User: How does a minibinder grip a surface that mixes acidic side chains, exposed loop backbone and greasy patches? The target is Superinfection exclusion protein.

Target sequence: MSKLRISHHPQVPCKAFHVEVSDLDEAIKVRNILVNYDLFQFENRIKPDYANMTTLEEYDEEEGDWIQWYNEDGLDFDEYLRELHQEGEE

Starting binder: GKPVPTLMELIGQESRLIWLRQQFGDSKDPKEKEELFKQGMETGEIVMESTMMLYFISGEISEEQFEEGMKKLFVVLKELTRSYMYFKAKQAQ

The two are predicted to dock like this:
Amino acid sequence: MSKLRISHHPQVPCKAFHVEVSDLDEAIKVRNILVNYDLFQFENRIKPDYANMTTLEEYDEEEGDWIQWYNEDGLDFDEYLRELHQEGEE
Amino acid sequence: GKPVPTLMELIGQESRLIWLRQQFGDSKDPKEKEELFKQGMETGEIVMESTMMLYFISGEISEEQFEEGMKKLFVVLKELTRSYMYFKAKQAQ
């Protein structure tokens, strides 16, 4: 299994914050923590607004760099989570 | 003449693009998804032009800021486009 990382993109143009993860379950946990912490900071006026993007990346040995992770259907991490939530409610 | 946008205007358009990406994913209305995709691509063009103007014309953002902004833009646009193609493929079934 390829190396995976969460990339958390702040509102301003700067380097994303990265957290390496071992699998999709860990990716979901880390993503939720980062999103919830951003919201906590916004709600407590630690930061002026709440606009972030959290993506999952995998390391591509051929490119020598991280690329966006997609599932077998070509869905990105956000869409994958949406489908998981929808299936759980049906 | 189109004026060079401010950094705050660029950030606002980036936030709108991210919001449109999220709205596209959340929507269950095919007509709404088509409109959201169109708006997303239009907003992406604005973000690209603004980022380039701020770097190449006004010099108000650094090379690192330009590079990271372009990476973020292409990630969002790639995700939106792939989600759209998936939506269209499901419609054809």

Advisor: It has to repay the cost of stripping water from polar groups while fitting the nonpolar ones. All structures and binding outcomes here come from computation, not measurement.

User: What happens with the binder swap p.Arg82Val?

Advisor: Binder Arg82, in helix 3, rests against target Tyr70 and hydrogen-bonds to the backbone of target Gly74. Predicted binding is reduced. No reliable pose emerges; valine probably lacks the reach, and its side chain cannot donate that bond.

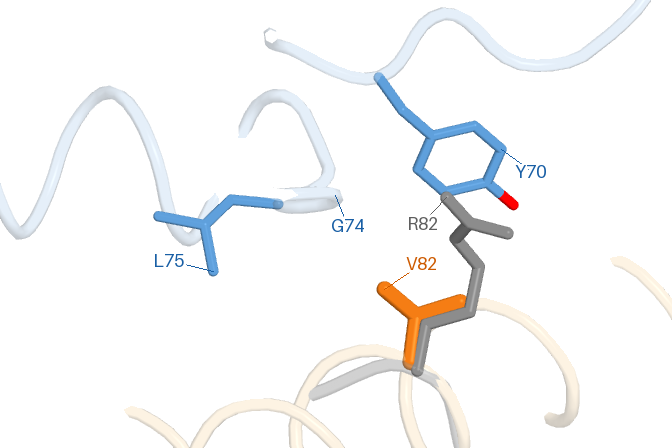
p.Arg82Val overlaid on the earlier pose, with the old side chain gray, the new orange, and target Tyr70, Gly74 and Leu75 blue. Only one of the repeated predictions is pictured each time, with dashes for its possible hydrogen bonds; a bond that most other predictions lack is treated as absent in the text.

User: And p.Gln22Ser?

Advisor: Binder Gln22, in helix 1, hydrogen-bonds through its backbone to target Arg82. Predicted binding is essentially unchanged, so the starting design stays. Serine only grazes that arginine, and binder Arg21 loses its salt bridge to target Glu79, apparently at little cost.

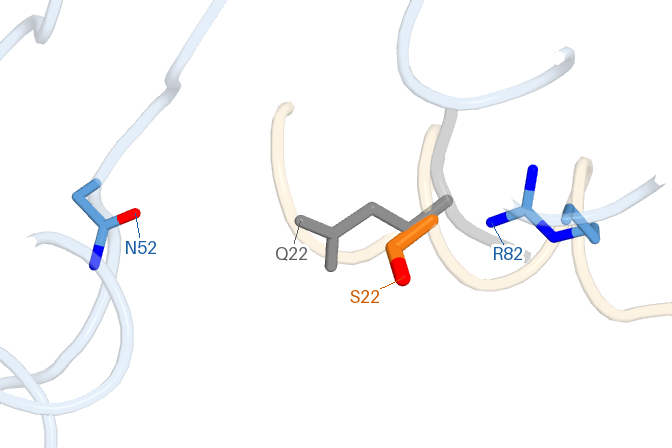
p.Gln22Ser beside target Asn52 and Arg82.

User: What about p.Lys72Glu?

Advisor: Binder Lys72, in helix 3, lies against target His9 and Met53 and hydrogen-bonds to the target's Pro10 backbone. The variant is less likely to bind, by the model. Its placement is uncertain, plausibly because glutamate cannot donate to a backbone carbonyl.

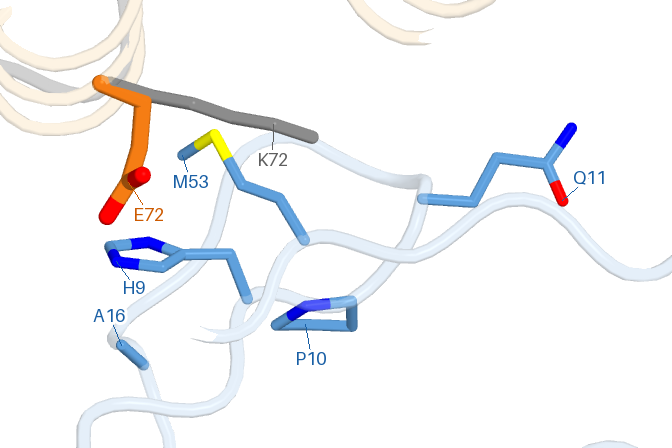
p.Lys72Glu overlaid on the earlier pose, near target His9, Pro10 and Met53.

User: How does p.Trp19Arg fare?

Advisor: Binder Trp19, in helix 1, has no lasting target contact. Predicted binding is improved, making this the best design so far. Arginine forms a salt bridge with target Asp49, likely putting an idle position to work. Binder Ser15 also gains a hydrogen bond to target Gln11, and binder Ile18 meets target Ala51.

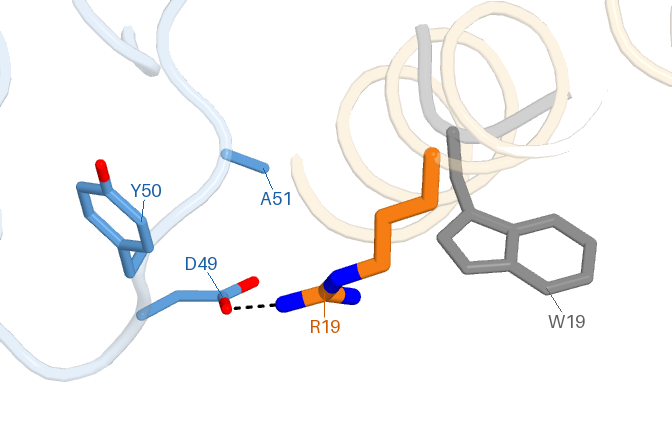
p.Trp19Arg with target Asp49, Tyr50 and Ala51.

User: From there, what does p.Ile11Val do?

Advisor: Binder Ile11, in helix 1, sits against target Gln11 and Val12. Predicted binding is about the same, and isoleucine stays. Valine just brushes target Gln11 and Pro13, suggesting that the extra methyl group contributes little.

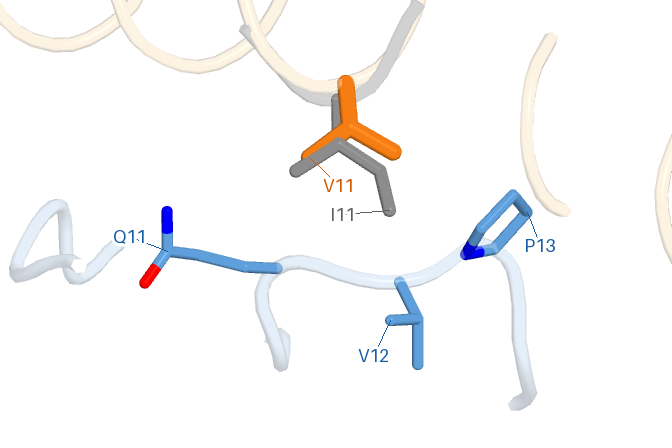
p.Ile11Val beside target Gln11, Val12 and Pro13.

User: And p.Gly25Gln?

Advisor: Binder Gly25, in helix 1, lightly touches target Glu79 and Arg82. This variant is far less likely to bind, by the model, and has no dependable pose. The helix may pass too close to the target to fit a long side chain.

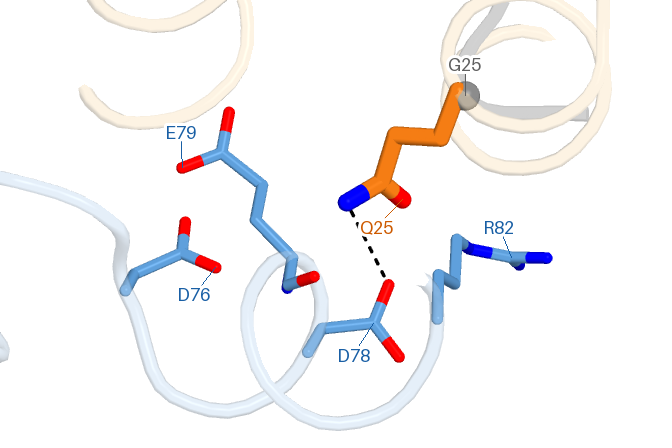
p.Gly25Gln near target Asp78, Glu79 and Arg82.

User: What comes of p.Gln22Leu?

Advisor: In the best design so far, binder Gln22 only skims target Arg82. Predicted binding is sharply reduced. The model cannot place the binder with confidence; a greasy side chain may suit this charged neighborhood poorly.

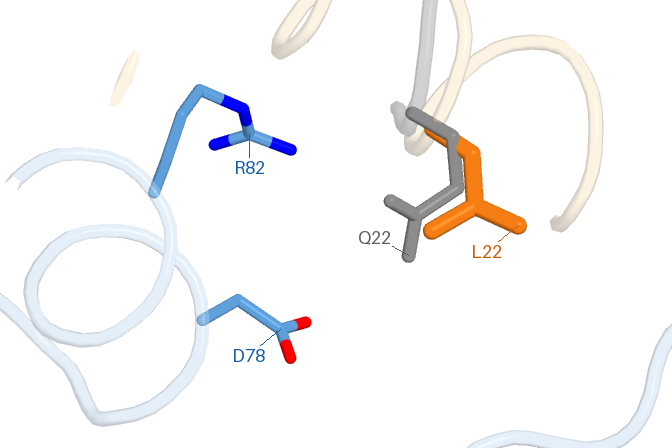
p.Gln22Leu near target Asp78 and Arg82.

User: What about its neighbor, with p.Arg21Val?

Advisor: Binder Arg21 forms salt bridges with target Asp76, Asp78 and Glu79, though it lies near the like-charged target Arg82. The swap greatly reduces predicted binding. No trustworthy pose remains, probably because valine offers the acidic cluster no countercharge.

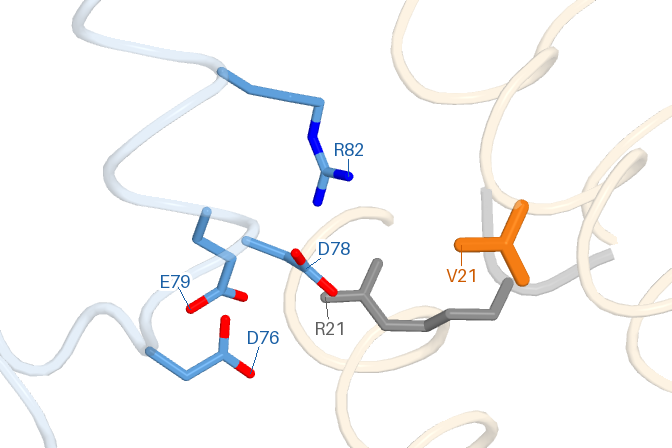
p.Arg21Val with target Asp76, Asp78, Glu79 and Arg82.

User: Suppose the step is p.Gln22Phe?

Advisor: It replaces the binder glutamine that grazes target Arg82. The design is less likely to bind, by the model, and its pose is unresolved. As with leucine, lost polarity is a plausible cause; size alone would not explain why the bulkier ring costs less.

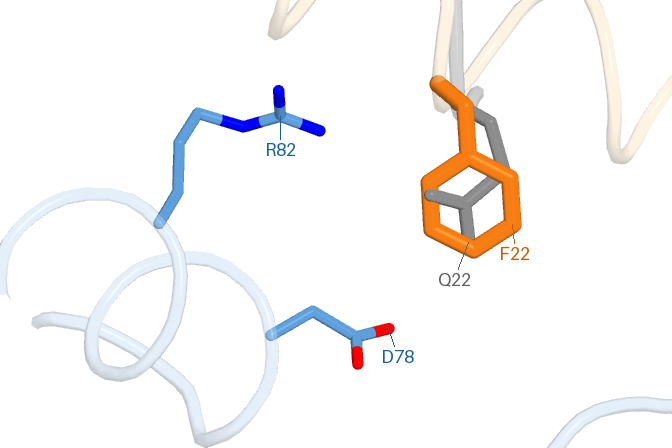
p.Gln22Phe near target Asp78 and Arg82.

User: And p.Gln22Lys?

Advisor: The same glutamine, in faint contact with target Arg82, gives way to a positive charge. Predicted binding is reduced. Lysine hydrogen-bonds to the target's Asn52 backbone, and binder Ser83 to target Glu79, but binder Val75 loses touch with target Gln68. That loss, or repulsion from the target arginine, may outweigh the new bonds.

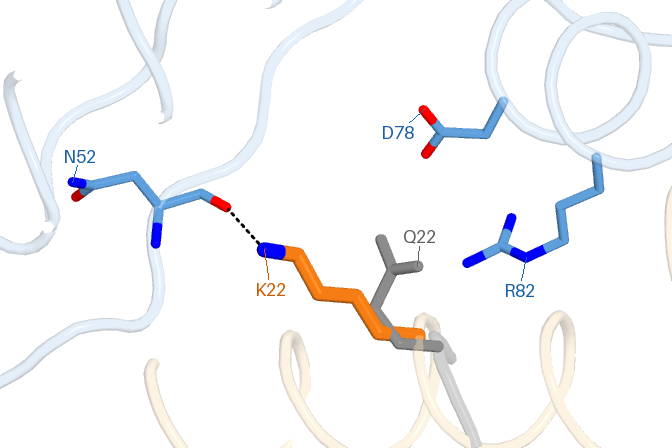
p.Gln22Lys with target Asn52, Asp78 and Arg82.

User: How about p.Arg21His?

Advisor: This removes the binder arginine that pairs with target Asp76, Asp78 and Glu79. By the model, the variant is much less likely to bind. It finds no convincing pose, presumably because histidine, shorter and mostly neutral, cannot maintain those salt bridges.

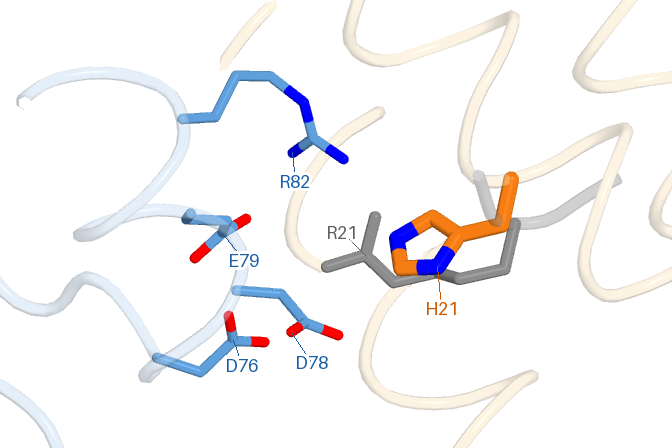
p.Arg21His with target Asp76, Asp78, Glu79 and Arg82.

User: What does p.Lys72Leu do?

Advisor: Binder Lys72 now leans on target His9 and still bonds to the target's Pro10 backbone. Predicted binding is reduced, with no settled pose. Neither leucine nor glutamate has a side-chain donor, which suggests that lysine's amine matters.

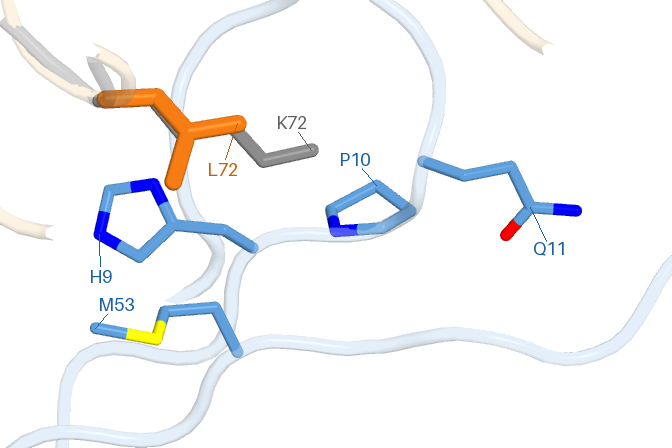
p.Lys72Leu near target His9, Pro10 and Met53.

User: And p.Val75Leu?

Advisor: Binder Val75, in helix 3, nestles against target Met53 and Gln68. The variant is more likely to bind, by the model, and becomes the best design so far. Leucine keeps both contacts and reaches target His9, probably filling the space better. Hydrogen bonds also appear from binder Glu79 to target Tyr70 and from binder Ser83 to target Glu79.

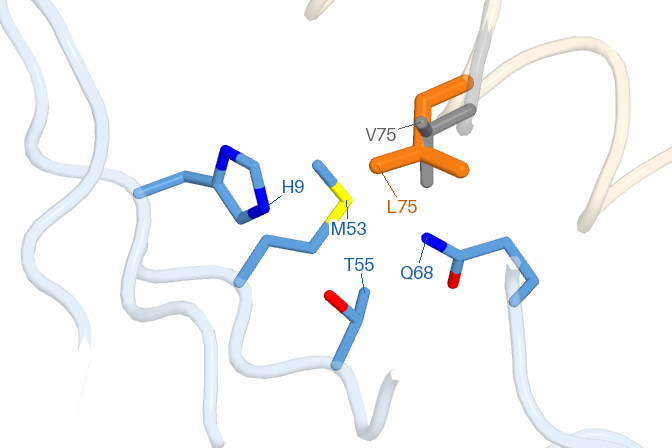
p.Val75Leu among target His9, Met53, Thr55 and Gln68.

User: What follows from p.Tyr86Arg?

Advisor: Binder Tyr86, in helix 3, rests on target Leu75. Predicted binding is improved, and the swap is carried forward. Arginine keeps that contact, hydrogen-bonds to the target's Gly74 backbone and forms a salt bridge with target Glu79. Its nonpolar stem and charged tip seem to suit this mixed patch.

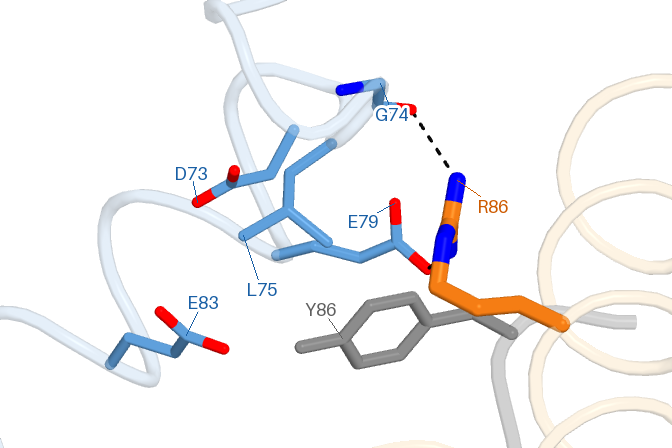
p.Tyr86Arg with target Gly74, Leu75 and Glu79.

User: What about p.Glu79Ile?

Advisor: Binder Glu79, in helix 3, hydrogen-bonds to target Tyr70 and presses against both it and the like-charged target Asp76. Predicted binding is roughly unchanged, so the swap is not kept. Isoleucine makes only glancing contact with target Thr55, Gln68 and Asp76, while binder Ile18 meets target Met53. Relief from repulsion may merely offset the lost bond and packing.

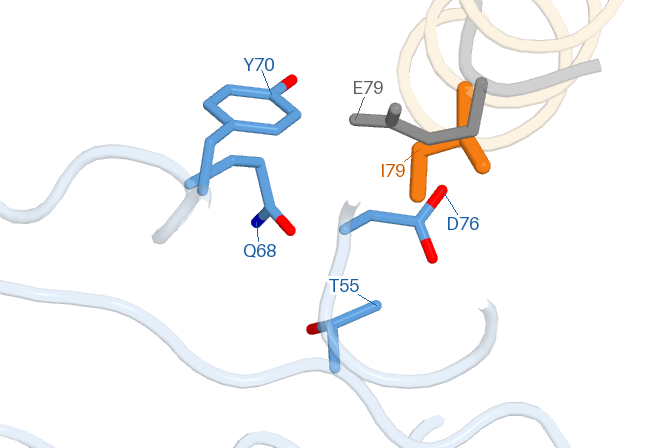
p.Glu79Ile among target Thr55, Gln68, Tyr70 and Asp76.

User: And p.Glu14Tyr?

Advisor: Binder Glu14, in helix 1, scarcely reaches target Gln11. The variant is about as likely to bind, by the model, so glutamate stays. Tyrosine touches that glutamine just as lightly, although binder Ile18 gains contact with target Met53. The position appears peripheral.

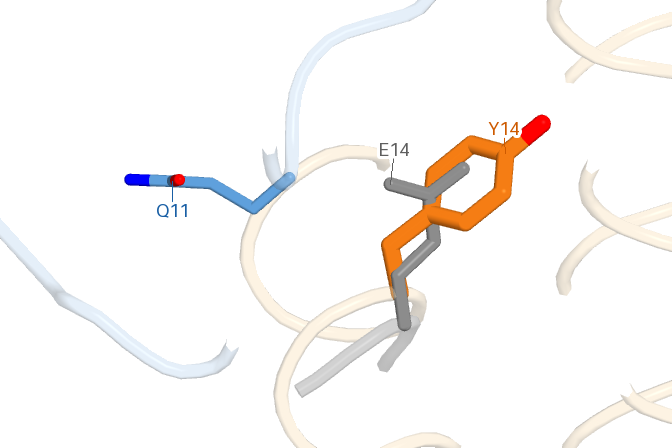
p.Glu14Tyr beside target Gln11.

User: How does p.Glu79Leu fare?

Advisor: Binder Glu79 still bonds to target Tyr70 and lies against the negatively charged target Asp76. Predicted binding is greatly improved, and this step is kept. Leucine settles against that aspartate, and binder Arg21 gains packing against target Asp78. Isoleucine removes the same charge without benefit, so leucine's shape probably matters too, though the contacts do not fully explain so large a gain.

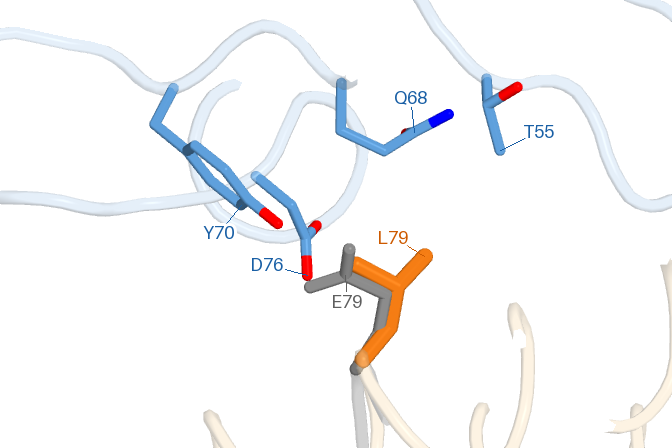
p.Glu79Leu among target Thr55, Gln68, Tyr70 and Asp76.

User: Which design ranks highest overall?

Advisor: The one carrying p.Trp19Arg, p.Val75Leu, p.Tyr86Arg and p.Glu79Leu. By the model, it is far more likely to bind than the starting design.

Its sequence: GKPVPTLMELIGQESRLIRLRQQFGDSKDPKEKEELFKQGMETGEIVMESTMMLYFISGEISEEQFEEGMKKLFLVLKLLTRSYMRFKAKQAQ

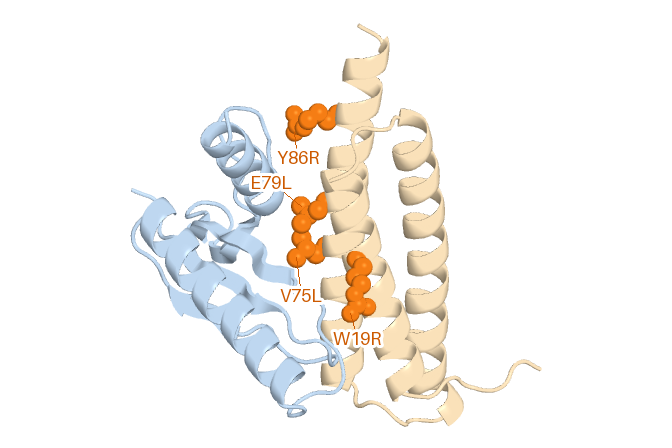
The whole final complex, target pale blue and binder pale orange, with side chains that differ from the start as orange spheres.

User: So what does this target want from a binder?

Advisor: On helix 1, the predictions favor complementary charges: binder Arg19 for target Asp49, and binder Arg21 for target Asp76 and Asp78. Binder Asp26 also pairs with target Arg82, though no swap tests it. Nearby, they favor glycine at binder position 25 and a neutral polar residue at 22.

On helix 3, they favor leucine at binder position 75, against target Met53 and Gln68, and at 79, against target Asp76. Long hydrogen-bond donors flank these leucines: binder Lys72 reaches the target's backbone at Pro10, binder Arg82 at Gly74, and binder Arg86 at Asp73 and Gly74.

The predictions argue against shorter or uncharged replacements at binder positions 21, 72 and 82, added bulk at 25, and greasy or positive side chains at 22. At binder position 79, avoiding an acid is not enough on its own: they favor leucine over isoleucine.